The target is a CAT RNA binding domain-containing protein from Holdemanella biformis.

Target sequence: MIYRYIKTINNNAIVASDKNKHEVVIMGKAIGVKCNRILGARIDNELIERVFVSNNNQNYVEAIIEKIPYNMFKVVELVIKQAEQDLNTKFKDAIYLALVDHIYFSYKTH

Starting nanobody, numbered sequentially along the chain: QVQLQESGGGLVQAGGSLRLSCAASGSILSFDIMTWYRQAPGKQREWVATMYPRGFLSYASSVEGRFTLSRDNAKNTVYLQMNSLKPEDTAVYYCNLEGLRGDYWGQGTQVTVSS

In silico complex, binder last:
């Protein structure tokens, strides 16, 4: 897949465009510092761990990814992946992120 | 299984206000996503506003500043307050609930704004 840089969210997440000019949010360890941070520069696929399709929920996706620590995101991702396997389903990106936010918020306030 | 029912539509003059309600037959869970769409005759369905978990709200640019989302958890109801209505706001308004239980739609409520 070809993705082109738009902006950095944090050390581990960026906003990019896909080949159809749709905005996506890309997570990857240190991607926010390792990628070529020039508008329109191709993102090295080796840095990409997860791509979130944003559609009309871009602001929500960015808000969640900005505030949740990368390591916590990875731990919660394992839990959600197990739930997807147990239910034999694949959660849509917005639901996935809503669950991540819910679990993180519950953990943080407990 | 969730059932959604919209209400509060009607005929109103330009500049007026209406409040739409979307009542759920069961609990609206904290991670459910509630969205209003609208569809005018002969046009594609248009996104209006979304209520995300923990009170994050998003609005289409055409309605921002005029429409406000809110919810009453005790009544399992989401509201769309529509102020400064314009004839362009005329449409059938649908609410949608998206979550782990599935993707559910109401039957819609007609909003007609006369000039």
């Amino acid at each position: 897949m070809i993705y082109r840089y738009i902006k950095t969210i944090n050390n581990n997440a960026i906003v990019a465009s896909d080949k159809n000019k749709h905005e996506v949010v890309i997570m990857g360890k240190a991607i926010g510092v390792k990628c070529n941070r020039i508008l329109g520069a191709r993102i090295d696929n080796e840095l990409i761990e997860r791509v979130f399709v944003s559609n009309n929920n871009q602001n929500y996706v960015e808000a969640i990814i900005e505030k949740i620590p990368y390591n916590m995101f990875k731990v919660v991702e394992l839990v959600i992946k197990q739930a997807e396997q147990d239910l034999n389903t694949k959660f849509k990106d917005a639901i996935y992120l809503a669950l991540v936010d819910h679990i993180y918020f519950s953990y943080k306030t407990h | 299984q969730v059932q959604l029912q919209e209400s509060g539509g009607g005929l109103v003059q330009a500049g007026g206000s209406l409040r739409l309600s979307c009542a759920a037959s069961g609990s609206i869970l904290s991670f459910d996503i509630m969205t209003w769409y609208r569809q005018a005759p002969g046009k594609q369905r248009e996104w209006v506003a979304t209520m995300y978990p923990r009170g994050f709200l998003s609005y289409a640019s055409s309605v921002e500043g005029r429409f406000t989302l809110s919810r009453d958890n005790a009544k399992n109801t989401v509201y769309l307050q529509m102020n400064s209505l314009k004839p362009e706001d005329t449409a059938v308004y649908y609410c949608n609930l998206e979550g782990l239980r599935g993707d559910y739609w109401g039957q819609g409520t007609q909003v007609t704004v006369s000039s």

All structures and effects reported here come from computational prediction, and none is measured.

## Trial 1: S30P/Y52I

In the binder's CDR1, Ser30 hydrogen-bonds to target His102, while Tyr52 in CDR2 rests against target Asn57 and Tyr60. With S30P/Y52I, predicted binding is weaker, and the baseline remains the starting design. The variant cannot be placed reliably on the target. Proline removes a hydroxyl and constrains the backbone, and isoleucine gives up an aromatic ring, so either edit could be responsible.

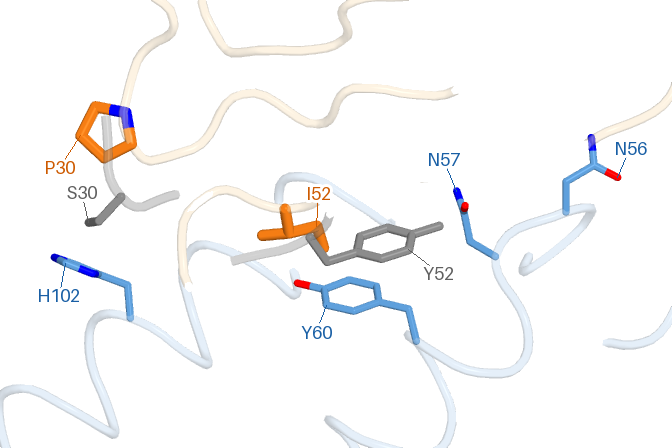
S30P/Y52I near target Asn57, Tyr60 and His102, with old side chains in gray, new ones in orange and target residues in blue. Each close-up shows one of several predicted models, with close polar atoms joined by dashes; only those that persist from model to model count as bonds in the text.

## Trial 2: I33V

I33V shortens a CDR1 side chain that lies against target Ala94 and Ile95. The edit is predicted to impair binding and is dropped. No dependable bound structure emerges, but valine, one carbon smaller, may fill this helical hydrophobic patch less well.

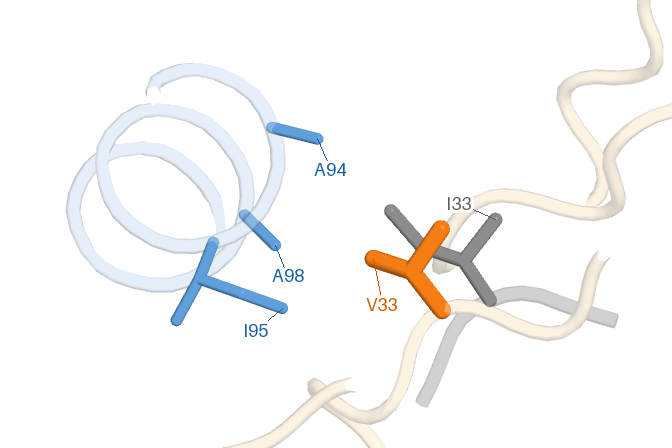
I33V beside target Ala94, Ile95 and Ala98.

## Trial 3: F56M

Binder Phe56, in CDR2, covers Asn59, Tyr60 and Ala63 on a target helix. F56M leaves predicted binding about the same, so the baseline keeps phenylalanine. Methionine reaches the same residues, which suggests that a long, flexible nonpolar chain can stand in for the ring.

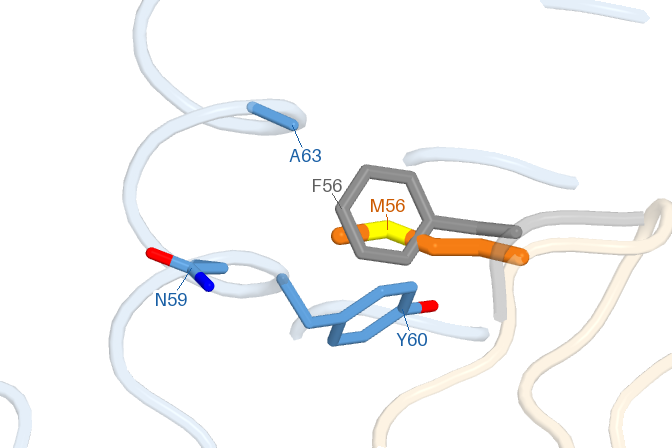
F56M with target Asn59, Tyr60 and Ala63.

## Trial 4: S58D

S58D puts an acid in place of a CDR2 serine that only grazes target Asn56. Predicted binding is much stronger, and this variant becomes the baseline. Asp58 sits against target Asn59 and hydrogen-bonds to it. A carboxylate is a good hydrogen-bond acceptor, and it probably turns a little-used position into a polar anchor.

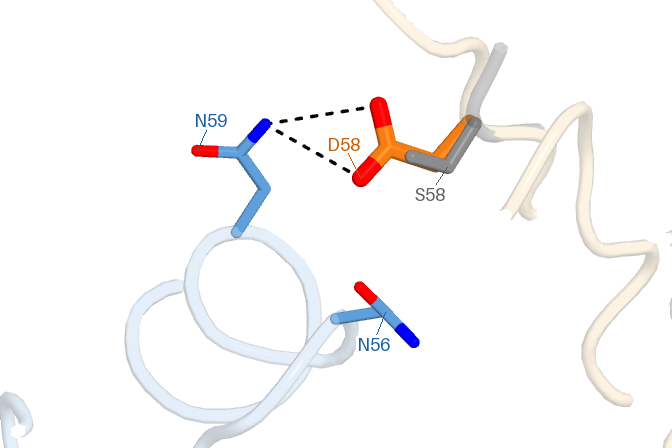
S58D near target Asn56 and Asn59.

## Trial 5: L29A

Binder Leu29, in CDR1, has no consistent contact with the target. Trimming it with L29A makes no appreciable difference to predicted binding, and the edit is not kept. Alanine also stays clear of the target, so the larger side chain appears dispensable.

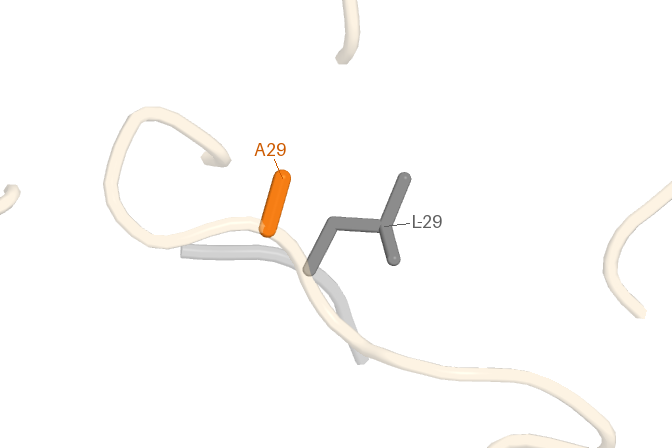
L29A, with no target residue close enough to be drawn.

## Trial 6: R54V

Arg54 in the binder's CDR2 forms a salt bridge with target Asp101 and leans on Phe105, although it also lies near the positive charge of target Lys67. R54V is predicted to impair binding severely and is discarded. The variant's position on the target is uncertain. Valine has neither arginine's reach nor its guanidinium group, and those likely matter more than any repulsion from the lysine.

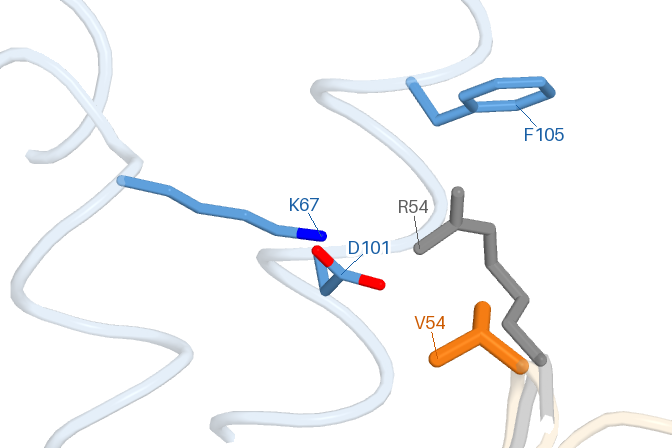
R54V among target Lys67, Asp101 and Phe105.

## Trial 7: I33S

I33S places a small polar residue where binder Ile33 meets target Ala94 and Ile95. Predicted binding is far weaker, so isoleucine stays. Ser33 makes no lasting contact, and although binder Leu100 now touches target Ile95, this does not compensate. The likely cost is leaving a nonpolar patch poorly covered.

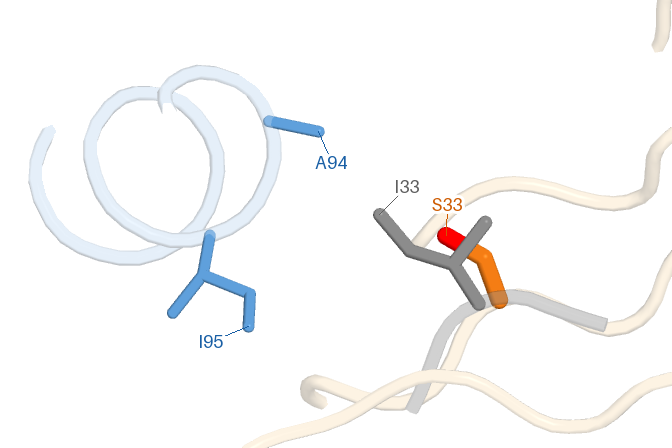
I33S next to target Ala94 and Ile95.

## Trial 8: F31Y/R54K

F31Y/R54K makes two conservative changes. Binder Phe31, in CDR1, lies against target Leu99 and His102, and binder Arg54 pairs with target Asp101 beside Phe105 and Lys67. Together the edits are predicted to weaken binding sharply, and neither is kept. There is no trustworthy complex to inspect. The added hydroxyl may suit the nonpolar surroundings poorly, or lysine may fail to reproduce arginine's flat, hydrogen-bonding tip despite its matching charge.

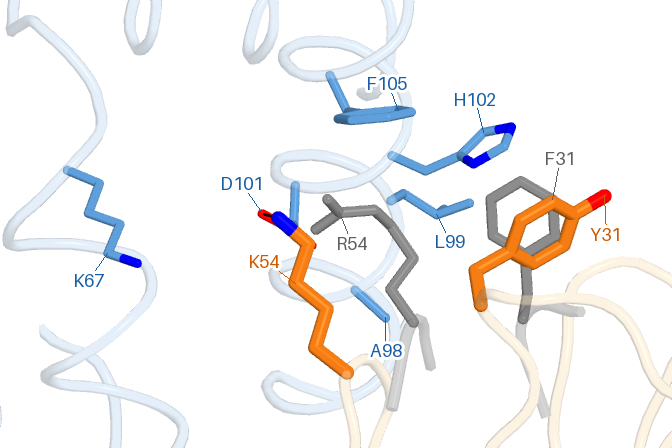
F31Y/R54K with target Lys67, Leu99, Asp101, His102 and Phe105.

## Trial 9: G99V

G99V adds a side chain to a CDR3 glycine that brushes target Ile95. This is predicted to improve binding, and it joins S58D in the baseline.

Val99 itself still only skims target Ile95. Elsewhere, binder Phe31 gains contact with target Ala98 and binder Arg101 hydrogen-bonds to the backbone of target Leu87, while binder Glu98 and Asp103 lose their salt bridges to target Lys92. The benefit is probably indirect, with valine restricting a flexible loop and shifting how the binder sits.

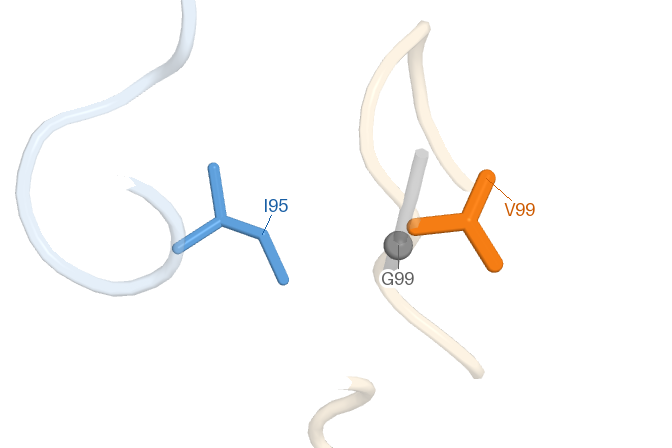
G99V near target Ile95.

## Trial 10: L29A/D32N

L29A/D32N changes two CDR1 residues: Leu29, which is clear of the target, and Asp32, which is in marginal contact with target Ile95. Predicted binding is stronger, and both edits are carried forward.

Neither new side chain touches the target consistently. Binder Phe31 now reaches target Ile95, binder Arg54 and Asp58 settle against target Asp101 and Asn59 respectively, and binder Ser30 loses its hydrogen bond to target His102. Since L29A alone was neutral on an earlier baseline, D32N is the likelier cause, perhaps because it removes a charge from the edge of a hydrophobic patch.

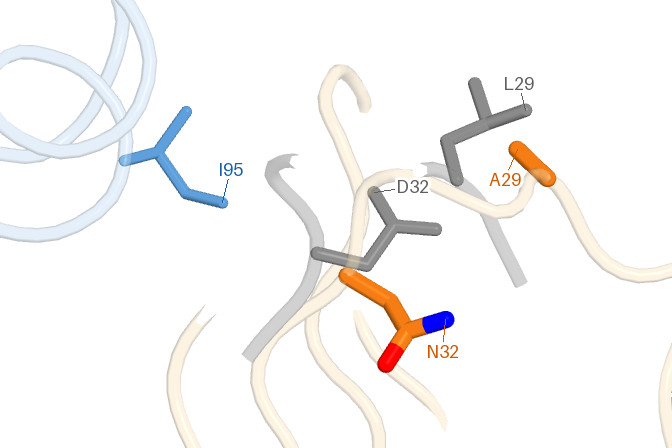
L29A/D32N near target Ile95.

## Trial 11: V99F

V99F enlarges the CDR3 residue that skims target Ile95. Predicted binding is essentially unchanged, and the baseline retains valine. The ring makes no more than the same glancing contact, which fits the idea that this position shapes the loop more than it fills space on the target.

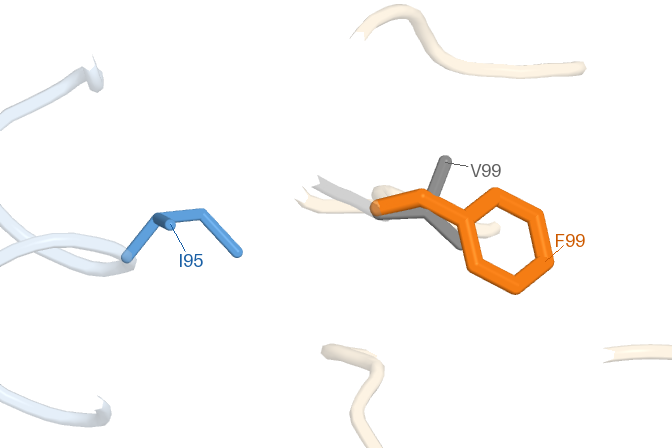
V99F beside target Ile95.

## Trial 12: D58E/R101T

Binder Asp58 hydrogen-bonds to target Asn59, and binder Arg101, in CDR3, rests on target Leu87. The pair D58E/R101T is predicted to impair binding and is set aside.

Glu58 touches target Asn57 and Asn59 and hydrogen-bonds to the backbone of Asn59 and Tyr60. However, binder Tyr52 loses both its hydrogen bond and its packing with target Asn57, and Thr101 has no steady partner. The longer acid may disturb its neighbor, or the loss at target Leu87 may dominate; this trial cannot separate the two.

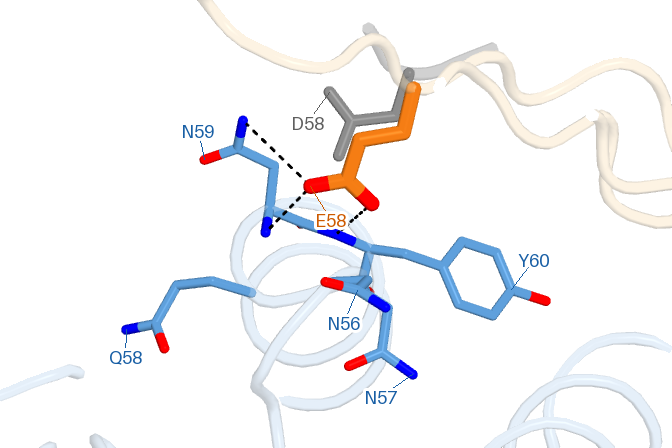
D58E with target Asn57, Asn59 and Tyr60.

## Trial 13: F56L

F56L swaps the binder ring spanning target Asn59, Tyr60 and Ala63 for a branched aliphatic chain. The result is much weaker predicted binding, and the edit is dropped. Leu56 touches only target Tyr60, while binder Tyr52 and Asp58 lose packing against target Asn57 and Asn59 respectively. Leucine seems to lack the reach that phenylalanine and methionine share, loosening the neighboring CDR2 contacts as well.

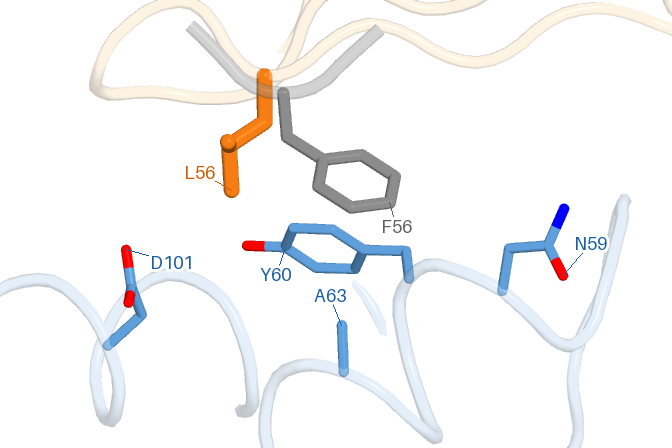
F56L near target Asn59, Tyr60 and Ala63.

## Trial 14: F31Q/F56Y

F31Q/F56Y makes two binder phenylalanines more polar. Phe31 contacts target Ile95, Ala98, Leu99 and His102, and Phe56 contacts target Asn59, Tyr60 and Ala63. Predicted binding is far weaker, so both phenylalanines remain.

Gln31 hydrogen-bonds to target His102 but leaves the nonpolar residues. Tyr56 keeps target Tyr60 and Ala63, adds Ile64 and a hydrogen bond to Lys67, and loses Asn59. The new hydrogen bonds plausibly fail to repay the lost packing, though neither edit is tested alone.

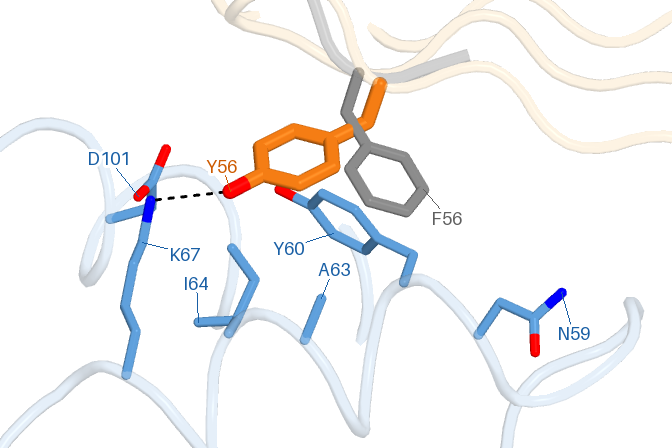
F56Y with target Asn59, Tyr60, Ala63, Ile64 and Lys67.

## Trial 15: F56I

F56I puts a side chain that branches close to the backbone where binder Phe56 covers target Asn59, Tyr60 and Ala63. It is predicted to impair binding, and the baseline stands. Ile56 retains only target Tyr60. Binder Asp58 loses its hold on target Asn59, including the hydrogen bond, and binder Arg54 loses packing against target Asp101. As with leucine, hydrophobicity without length appears insufficient.

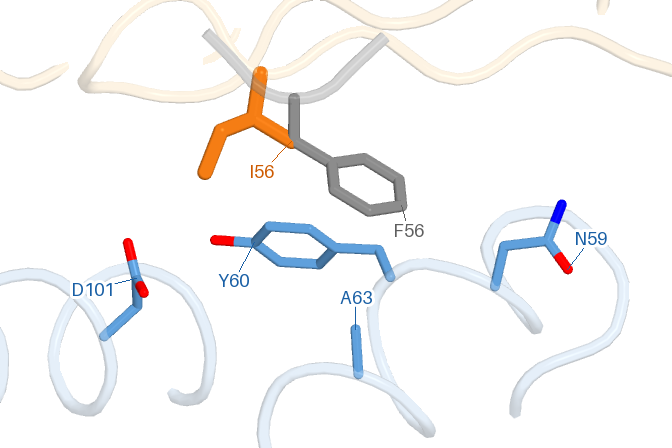
F56I beside target Asn59, Tyr60 and Ala63.

## Trial 16: I33Y

With I33Y, a large aromatic residue replaces the binder isoleucine that sits on target Ala94 and Ile95. Predicted binding is much weaker, and the edit is not adopted. The modelled complex is too uncertain to give new contacts. Tyrosine may be too bulky, and since valine and serine also lose ground, the site seems to need a closely matched size.

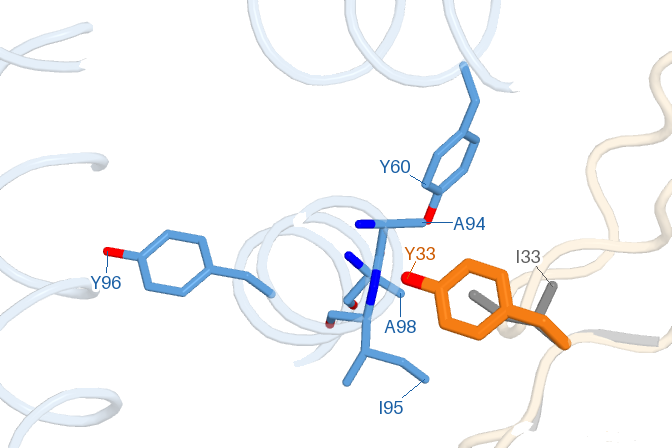
I33Y laid onto the earlier design's pose, near target Tyr60, Ala94, Ile95 and Ala98.

## Trial 17: Y52L

Binder Tyr52 hydrogen-bonds to target Asn57 and lies against both that residue and target Tyr60. Y52L is predicted to impair binding greatly and is discarded.

Leu52 keeps only target Tyr60. Binder Asp58 gains hydrogen bonds to the backbone of target Asn59 and Tyr60, and binder Asp103 recovers its salt bridge with target Lys92, but these do not offset the loss. Tyrosine probably suits this spot because it offers both a broad ring for packing and a polar group for the asparagine.

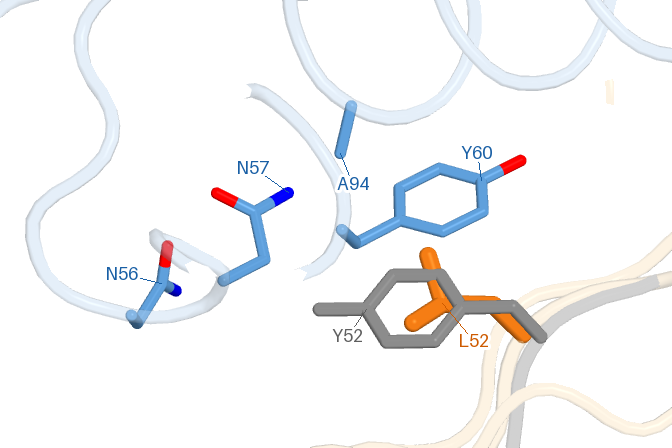
Y52L near target Asn57 and Tyr60.

## Trial 18: Y52L/P53F

Y52L/P53F alters adjacent CDR2 residues: Tyr52, which engages target Asn57 and Tyr60, and Pro53, which touches target Ala98. Predicted binding is far weaker than for the baseline, which keeps both residues. No well-defined binding position is found. Y52L is already very costly alone, so this shows only that phenylalanine at binder position 53 does not rescue it.

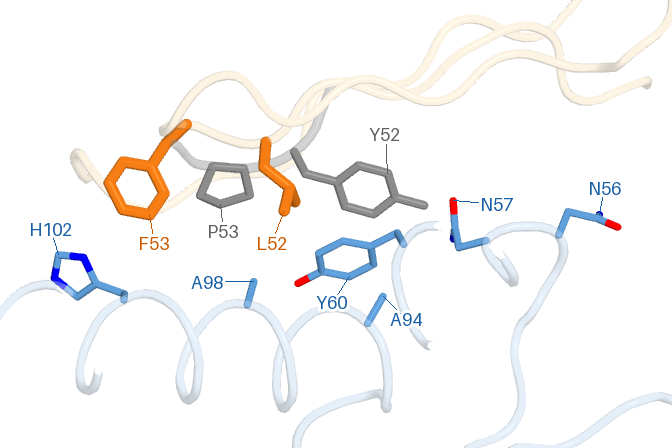
Y52L/P53F with target Asn57, Tyr60 and Ala98.

## Trial 19: Y52T

Y52T keeps a hydroxyl but removes the ring with which binder Tyr52 spans target Asn57 and Tyr60. Predicted binding weakens greatly, and the edit is dropped. Thr52 touches only target Tyr60. Binder Ile33 gains contact with target Ala98 and framework Trp47 with target Asn57, without making up the difference. A hydroxyl on so short a side chain apparently cannot reach the asparagine.

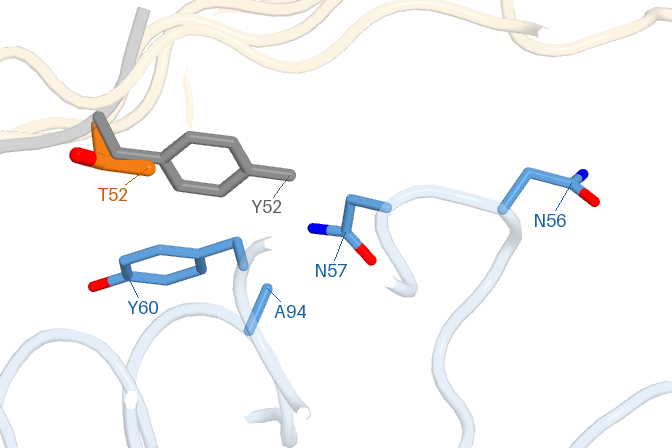
Y52T beside target Asn57 and Tyr60.

## The best design and what the target wants

The best design is the baseline from trial 10, carrying L29A/D32N/S58D/G99V. Its predicted binding is much stronger than that of the starting nanobody, and its interface is modelled with confidence.

Final sequence: QVQLQESGGGLVQAGGSLRLSCAASGSIASFNIMTWYRQAPGKQREWVATMYPRGFLDYASSVEGRFTLSRDNAKNTVYLQMNSLKPEDTAVYYCNLEVLRGDYWGQGTQVTVSS

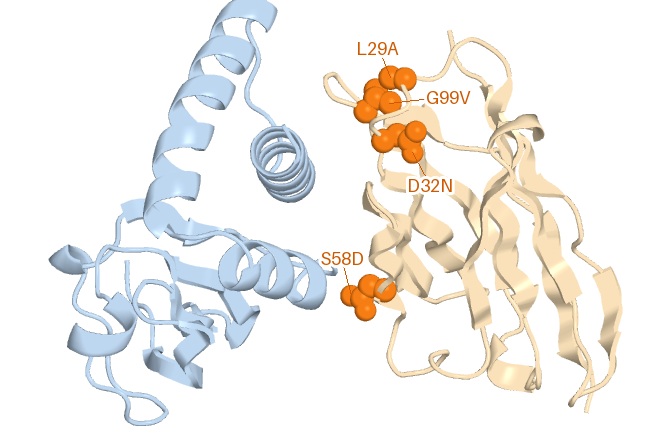
The whole final complex, with the target in pale blue, the binder in pale orange and side chains that differ from the start as orange spheres.

The predictions favor well-fitted nonpolar side chains over the target helix bearing Ala94, Ile95, Ala98, Leu99 and His102. Binder position 33 does best with isoleucine, against smaller, polar and larger alternatives. Phenylalanine looks preferable at binder position 31, although it is only changed alongside other edits. Binder Leu100, on target Phe91 and Leu99, extends this surface but is untested.

In CDR2, the predictions favor Tyr52 for target Asn57 and Tyr60, and Arg54 for target Asp101 and Phe105. Position 56 needs a long nonpolar side chain, phenylalanine or methionine, to span target Asn59, Tyr60 and Ala63. Aspartate at position 58, bonded to target Asn59, gives the largest predicted gain.

At the margins, valine or phenylalanine suits binder position 99, and neutral asparagine is probably better than aspartate at position 32. Binder Leu29, the hydrogen bond from binder Ser30 and the salt bridges to target Lys92 all appear expendable. The predictions argue against shortening binder Tyr52 or Arg54, placing leucine or isoleucine at position 56, resizing Ile33, or giving up established packing in exchange for new hydrogen bonds.